The target was a DUF4402 domain-containing protein from an Ignavibacteria bacterium.

Target sequence: MKHFGKLLTFIIICHSILSAQQVSVPGTARVNMIKPLSITAINNSINFGEIFLTGSAFVYNLHPSQGAVFRIEGHPNRNVIISFSSTSLSNAQWVSQYGGTVGSLNYTPYVVHTGASSVYDLPQVVTNGGSYQLQDVNQNGILYVWVGGTINIQANQPIGDYTGTFNITVTY

Starting nanobody (VHH), numbered sequentially along the chain: EVQLQASGGGLVQAGGSLRLSCAASRSISTMVKLGWYRQAPGKQRELVASIGVEDIIFYPDSVKGRFAISRDNAENTVYLQMNSLKPEDTAVYYCNTLSEFFEEFWGQGTQVTVSS

Predicted complex (target, then binder):
């Protein structure tokens, strides 16, 4: 019975197995690809036409449907900020060619949109600095903008051809 | 449909003052233009003051410095303060608006008579 103590020591050593521990947690990678903005002048002319002086001061109105037309394109269903301002029209170039008195006219824009419609129907007012959604047309964001407005005419307004620059700015 | 009611006219001596009021039947805060015109007998109607978009004010030279247009959006009312009145200011005065839908509306006139 002197051989029993040596057999118990060999049984304990054989059951150790090393394993690597691995831990993980999910994260989310994300990017949003945005269609760039563009603006196209369908008609860039805000033309009040020929106006006959009456000897009295008056306001002359150009209906937006008869004014300039712009198409905004970009990301569908995304809002854009539309900005514009009043500007001064001058006959200075006309006077430099033909003589007379230099005058000015204050042009105040009046702006509406018709959504994705290229025809003047159901207009919605566009305010300077206002936010408007591009309508989704086959994954293209579209908005049609129409520009008319008013000019104030003096009783003694100097004659000639009045011109100036209108700028419309669109941003995301 | 917008209804406009002009009031505050009357008889005043030269050099005097009057304040005209025009009450609108709806909010005026979104109107494209608010204006005052006048018409003397045998003459064409003429603009004397307007408030446009962004509160841009215009006066013809005949009244500049003497007349002041203002608005009270809370009361839906347009005012014309007329100072240093002259006999040639004698006319019927009309208020006028251009709506955000580009529709024009006219008030009934109020008589202003300036005696020498």
């Amino acid at each position: 019975m002197k051989h029993f103590g040596k057999l118990l020591t060999f049984i304990i050593i054989c059951h150790s197995i090393l394993s690597a521990q691995q831990v993980s947690v999910p994260g989310t990678a994300r990017v949003n690809m945005i269609k760039p903005l563009s603006i196209t002048a369908i008609n860039n002319s805000i033309n009040f036409g020929e106006i006959f002086l009456t000897g009295s001061a008056f306001v002359y109105n150009l209906h937006p449907s008869q004014g300039a037309v712009f198409r905004i394109e970009g990301h569908p269903n995304r809002n854009v900020i539309i900005s514009f301002s009043s500007t001064s029209l001058s006959n200075a170039q006309w006077v430099s060619q033909y003589g007379g008195t230099v005058g000015s006219l204050n042009y105040t824009p009046y702006v509406v949109h018709t959504g994705a419609s290229s025809v003047y129907d159901l207009p919605q007012v566009v305010t300077n600095g206002g936010s408007y959604q591009l309508q989704d047309v086959n994954q293209n964001g579209i908005l049609y903008v129409w520009v008319g407005g008013t000019i104030n005419i003096q009783a003694n307004q100097p004659i000639g051809d009045y011109t100036g620059t209108f700028n419309i700015t669109v941003t995301y | 449909e917008v209804q406009l009611q002009a009031s505050g006219g009357g008889l005043v001596q030269a050099g005097g003052s009057l304040r005209l009021s025009c009450a609108a039947s709806r909010s005026i805060s979104t109107m494209v233009k608010l204006g005052w015109y006048r018409q003397a007998p045998g003459k064409q109607r003429e603009l004397v003051a307007s408030i446009g978009v962004e509160d841009i004010i215009f006066y013809p030279d005949s009244v500049k410095g003497r007349f002041a247009i203002s608005r009270d959006n809370a009361e839906n009312t347009v005012y014309l303060q007329m100072n240093s009145l002259k006999p040639e200011d004698t006319a019927v005065y009309y208020c006028n608006t251009l709506s955000e839908f580009f529709e024009e509306f006219w008030g009934q006139g109020t008589q202003v008579t300036v005696s020498s």

All structures and binding effects described here came from computation, not from experiment.

## Round 1: E54D

With E54D in the binder's CDR2, predicted affinity rose sharply. The glutamate had only grazed target N128, whereas the aspartate hydrogen-bonded to and packed against T108 on a target strand. Shortening the side chain by a methylene probably put the carboxylate where the threonine could reach it. Binder K33 also traded its packing on target V59 for a hydrogen bond to T150, and binder S50 gained one to target N152. This design became the template.

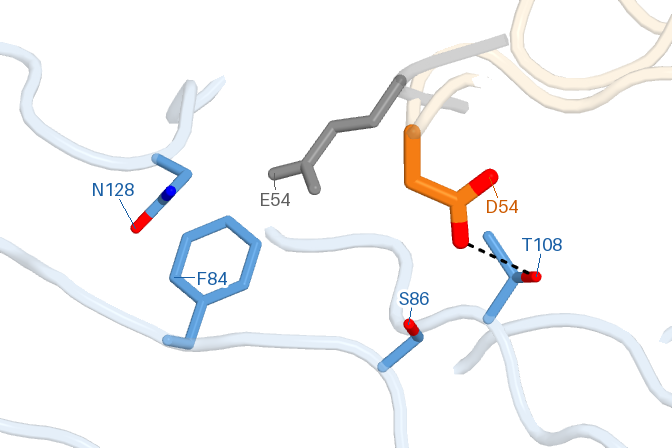
E54D beside target S86, T108 and N128, with the old side chain gray, the new one orange and target residues blue. Each close-up shows one of several predicted models, with close polar atoms joined by dashes; the text goes by what most predictions agree on, which may be fewer bonds.

## Round 2: D54E+I56L+F58L

Predicted affinity fell steeply with the CDR2 mutations D54E+I56L+F58L. The variant could not be placed reliably on the target, so its contacts were unknown. It undid the previous gain, altered an isoleucine lying lightly against target S86 and N106, and removed the ring resting on target N152 and Q154. Their separate effects could not be distinguished.

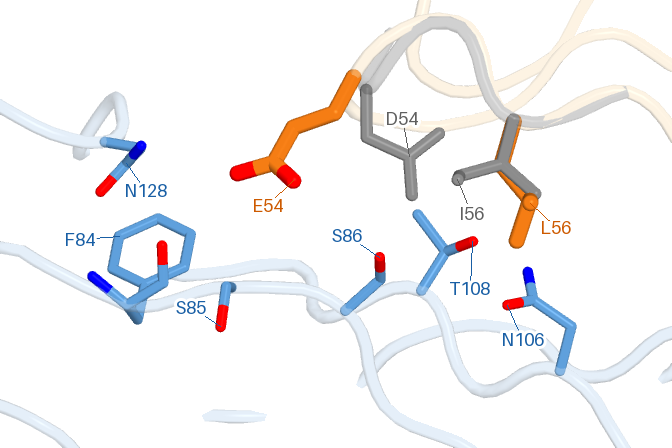
D54E and I56L overlaid on the template's pose, near target S86, N106 and T108.

## Round 3: E100G+F101S

E100G+F101S, in CDR3, raised predicted affinity. Binder G100 lost the glutamate's packing on target V125 but kept the hydrogen bond to Y110, which came from the backbone and needed no side chain. Position 101 only brushed target Y110, whether as phenylalanine or serine. No new contact explained the gain, although both large side chains appeared dispensable. The pair was carried forward.

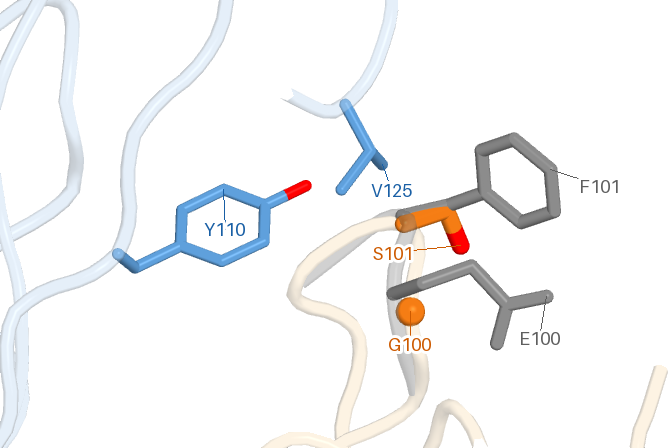
E100G and F101S with target Y110 and V125.

## Round 4: S50K+I56L

The CDR2 pair S50K+I56L brought a large fall in predicted affinity and left no trustworthy model of the complex. In the template, binder S50 hydrogen-bonded to target N152, and binder I56 lay against target N106. A long, charged lysine may have fitted poorly in the serine's place, but the leucine could also have contributed.

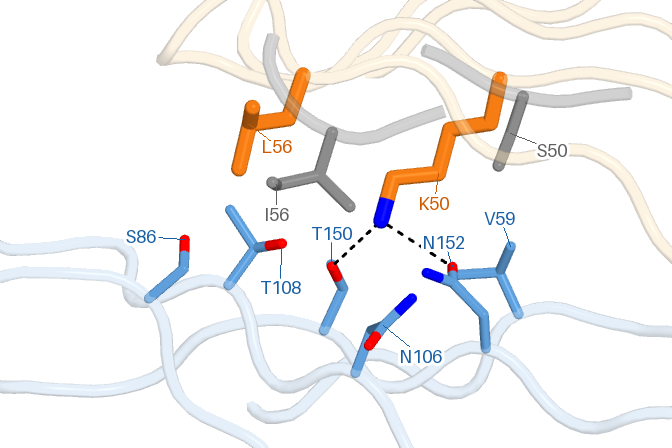
S50K and I56L among target V59, N106, T150 and N152.

## Round 5: V53H

V53H left predicted affinity essentially unchanged. Neither valine nor histidine at this CDR2 position made a lasting contact with the target, and the neighbouring binder D54 lost a hydrogen bond to target S86. The histidine was tolerated but was not adopted in this round.

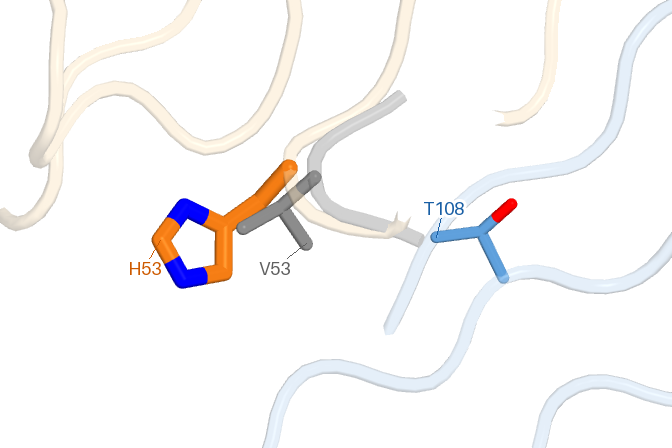
V53H near target T108.

## Round 6: F58Y+S101E+F102I

Combining F58Y+S101E+F102I lowered predicted affinity greatly, and the binding pose became uncertain. In the template, F102 of CDR3 nestled against target N61, L62, H63, P64, Y110 and G149, a patch that a branched isoleucine might cover less well than a flat ring. The variant also added a hydroxyl to binder F58 and a charge near target Y110, so the cause remained unresolved.

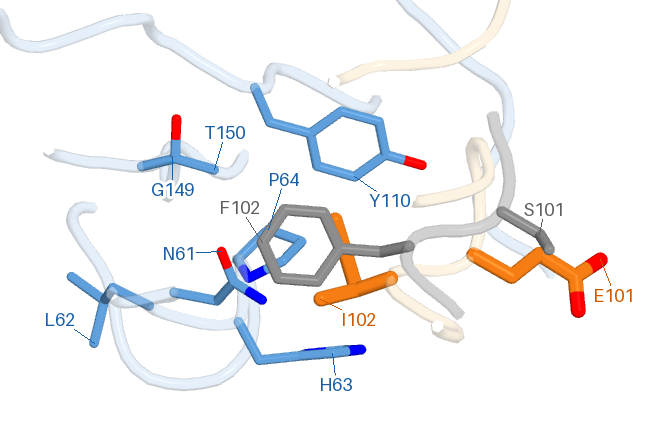
F102I and S101E superimposed on the template's pose, with target N61 to P64 and Y110.

## Round 7: D54N

Under D54N, predicted affinity dropped markedly. The template's aspartate hydrogen-bonded to target S86 and T108 and also packed on T108, while asparagine retained only the bond to S86. Because these side chains are nearly the same size, the result suggested a need for the charged carboxylate, a stronger acceptor for hydroxyl groups than a neutral amide.

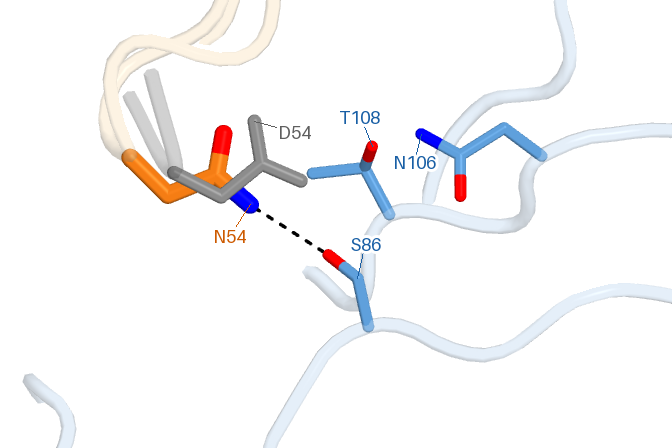
D54N with target S86, N106 and T108.

## Round 8: D54T

Predicted affinity also fell far with D54T. Threonine made only glancing contact with target S86 and T108, in place of the aspartate's hydrogen bonds, and binder I56 no longer packed on target N106. Being small and polar was apparently insufficient at position 54.

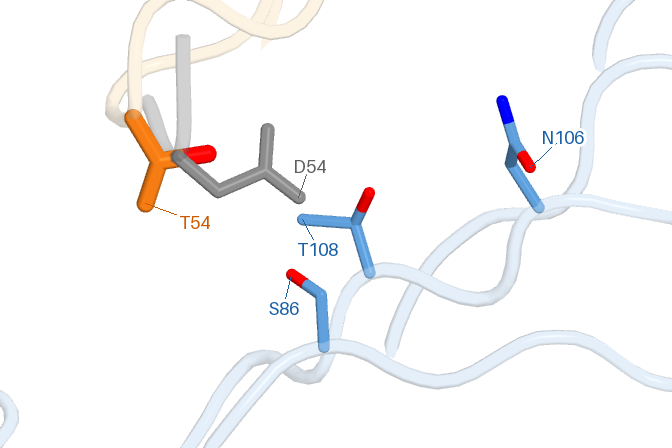
D54T facing target S86 and T108.

## Round 9: F58K+Y59H+F102D

F58K+Y59H+F102D caused a severe decline in predicted affinity, with no dependable pose to inspect. The template's Y59 hydrogen-bonded to target Q154 through its backbone, which histidine could in principle also do. The likelier problem was replacing the binder's two packing phenylalanines with charged groups, which are costly to bury, though no mutation was isolated.

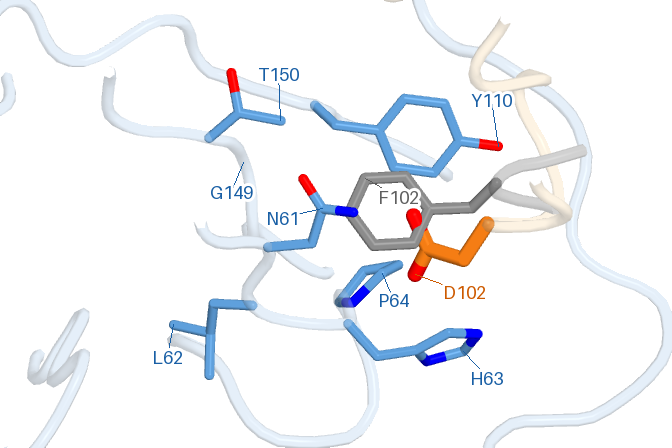
F102D laid onto the template's pose beside target N61 to P64, Y110 and G149.

## Round 10: F58Y

On its own, F58Y made predicted affinity fall substantially. Phenylalanine had packed on target N152 and Q154, but tyrosine kept only N152. Binder K33 lost a hydrogen bond to target N152, and binder D54 lost its bond and packing with target T108, while binder L98 gained packing on target N61. The added hydroxyl seemed to disturb the fit beyond its own position, and may have contributed to the fall in round 6.

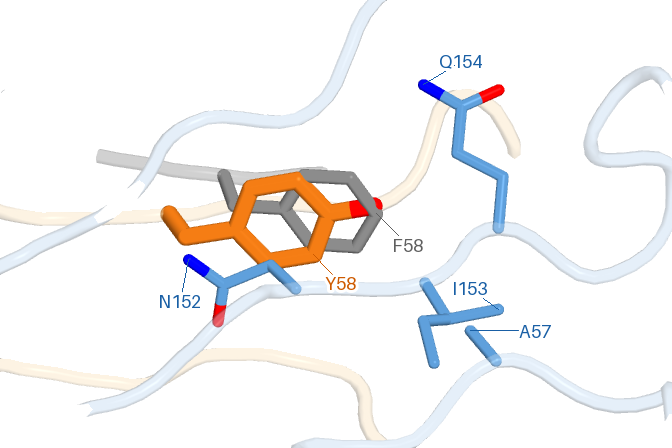
F58Y against target N152, I153 and Q154.

## Round 11: S50F+I56R

Predicted affinity fell with S50F+I56R. Binder F50 exchanged the serine's hydrogen bond to target N152 for packing on V59, T150 and N152, and binder R56 lay against target S86 instead of N106. Binder K33 switched its hydrogen bonding from target T150 and N152 to N61, which binder L98 also packed against, and binder D54 lost its bond to target T108. The extra bulk apparently did not compensate for the rearranged polar contacts.

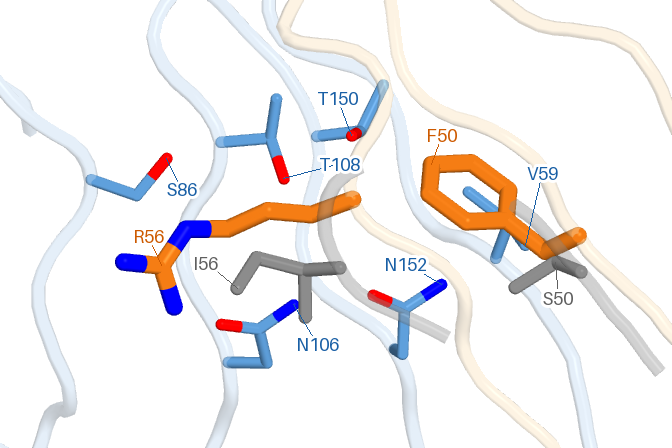
S50F and I56R with target V59, S86, N106, T150 and N152.

## Round 12: G52A+V53H+I56T

With G52A+V53H+I56T in CDR2, predicted affinity rose. Positions 52 and 53 had lacked stable target contacts. Now A52 just reached target T108, and H53 hydrogen-bonded to the backbone of target P109 and packed on Y110. Binder T56 gave up the isoleucine's packing on target N106, only skimming S86, N106 and T108, while binder L98 came to rest on target N61.

The rise came despite binder D54 losing its contacts with target T108 and binder G100 losing its bond to target Y110. Since V53H alone had been neutral, the neighbouring mutations may have helped position the histidine. All three entered the template.

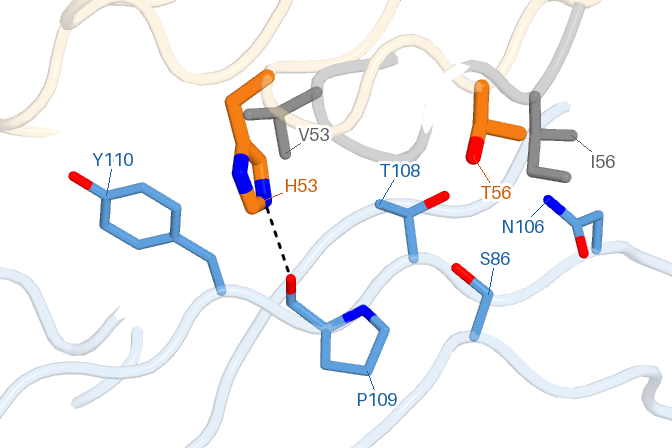
I56T and V53H near target N106, T108, P109 and Y110.

## Round 13: S50L+D54E

S50L+D54E sent predicted affinity sharply down. Leucine packed on target V59 but could not replace the serine's hydrogen bond to N152. Glutamate left target S86 to pack on N128 and bond to its backbone, returning to the residue it had grazed in the starting design. Binder K33 also lost its bonds to target T150 and N152. The glutamate's extra length was a plausible cause, though the leucine may have shared responsibility.

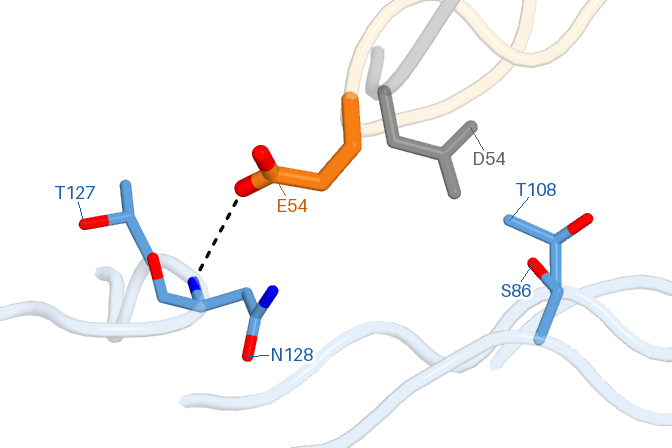
D54E with target S86, T108 and N128.

## Round 14: K33E+F58S+F102Y

A large fall in predicted affinity followed K33E+F58S+F102Y, and no convincing pose emerged. In the template, K33 of CDR1 packed on target V59 and T150 and hydrogen-bonded to T150 and N152. The variant reversed that charge, removed the ring at binder position 58 and added a hydroxyl to the ring at 102. Any of these could have disrupted the fit.

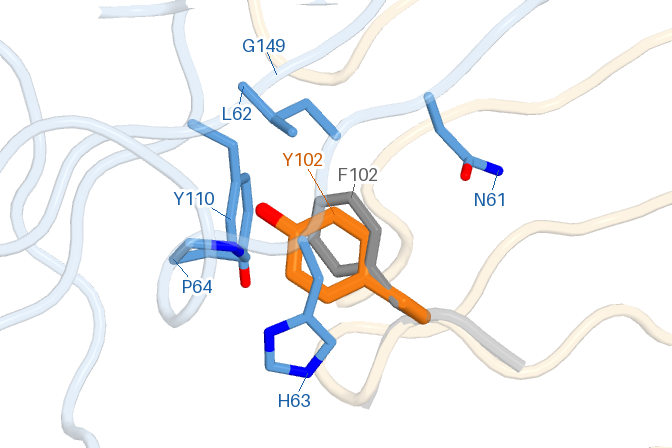
F102Y placed on the template's pose, next to target N61 to P64 and Y110.

## Round 15: K33V+S99D

K33V+S99D increased predicted affinity. Valine gave up the lysine's hydrogen bonds and kept only faint contact with target V59 and T150, while CDR3 position 99 had no persistent target contact before or after. In the binder's framework, Y37 gained a hydrogen bond to the backbone of target V59. Removing a partly buried charge may have allowed this fit, but neither mutation was tested alone. Both were retained.

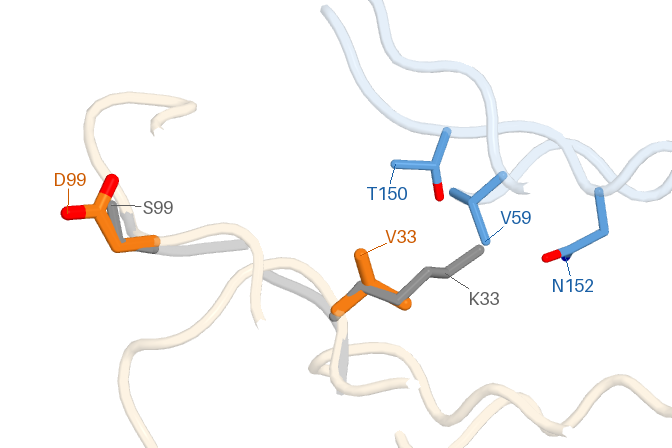
K33V and S99D, shown with target V59, T150 and N152.

## What the predictions favor

The best design carried K33V+G52A+V53H+E54D+I56T+S99D+E100G+F101S. It had a confidently modelled interface and a far higher predicted affinity than the starting nanobody.

Final sequence: EVQLQASGGGLVQAGGSLRLSCAASRSISTMVVLGWYRQAPGKQRELVASIAHDDTIFYPDSVKGRFAISRDNAENTVYLQMNSLKPEDTAVYYCNTLDGSFEEFWGQGTQVTVSS

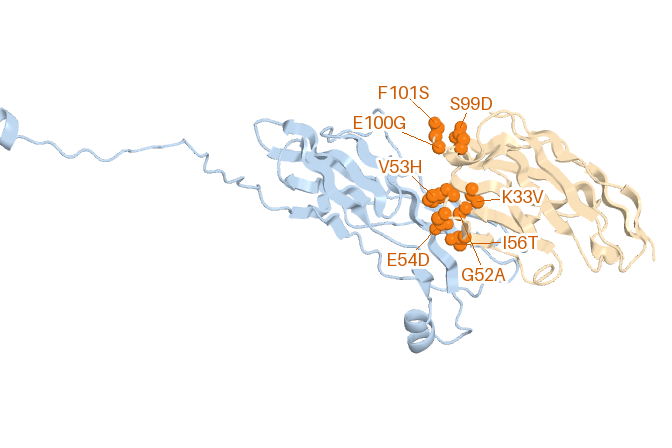
The final complex, with the target pale blue, the binder pale orange and side chains that differ from the start as orange spheres.

The clearest preferences were in the binder's CDR2. The predictions favor aspartate at 54, near target S86 and T108, over glutamate, asparagine or threonine. At 58 they favor phenylalanine against target N152 and Q154, where even tyrosine was costly. On evidence from combined mutations only, they also favor a small hydrogen-bonding serine at 50 facing target N152, the A52, H53 and T56 set along target T108 to Y110, and phenylalanine at 102 against target N61 to P64 and Y110.

Other contacts in the final model came from unmutated positions. Binder V32 packed on target Y110, and binder L98 on target N61. In the framework, L47 lay along target A57 to V59 and paired backbones with A57, which P60 also touched. Binder Y37, Q44 and D61 hydrogen-bonded to target V59, S56 and Q154, respectively.

Small side chains sufficed at binder positions 33, 100 and 101. The predictions favor keeping both phenylalanines and the short carboxylate, and avoiding bulk at position 50, where added packing never came with a gain.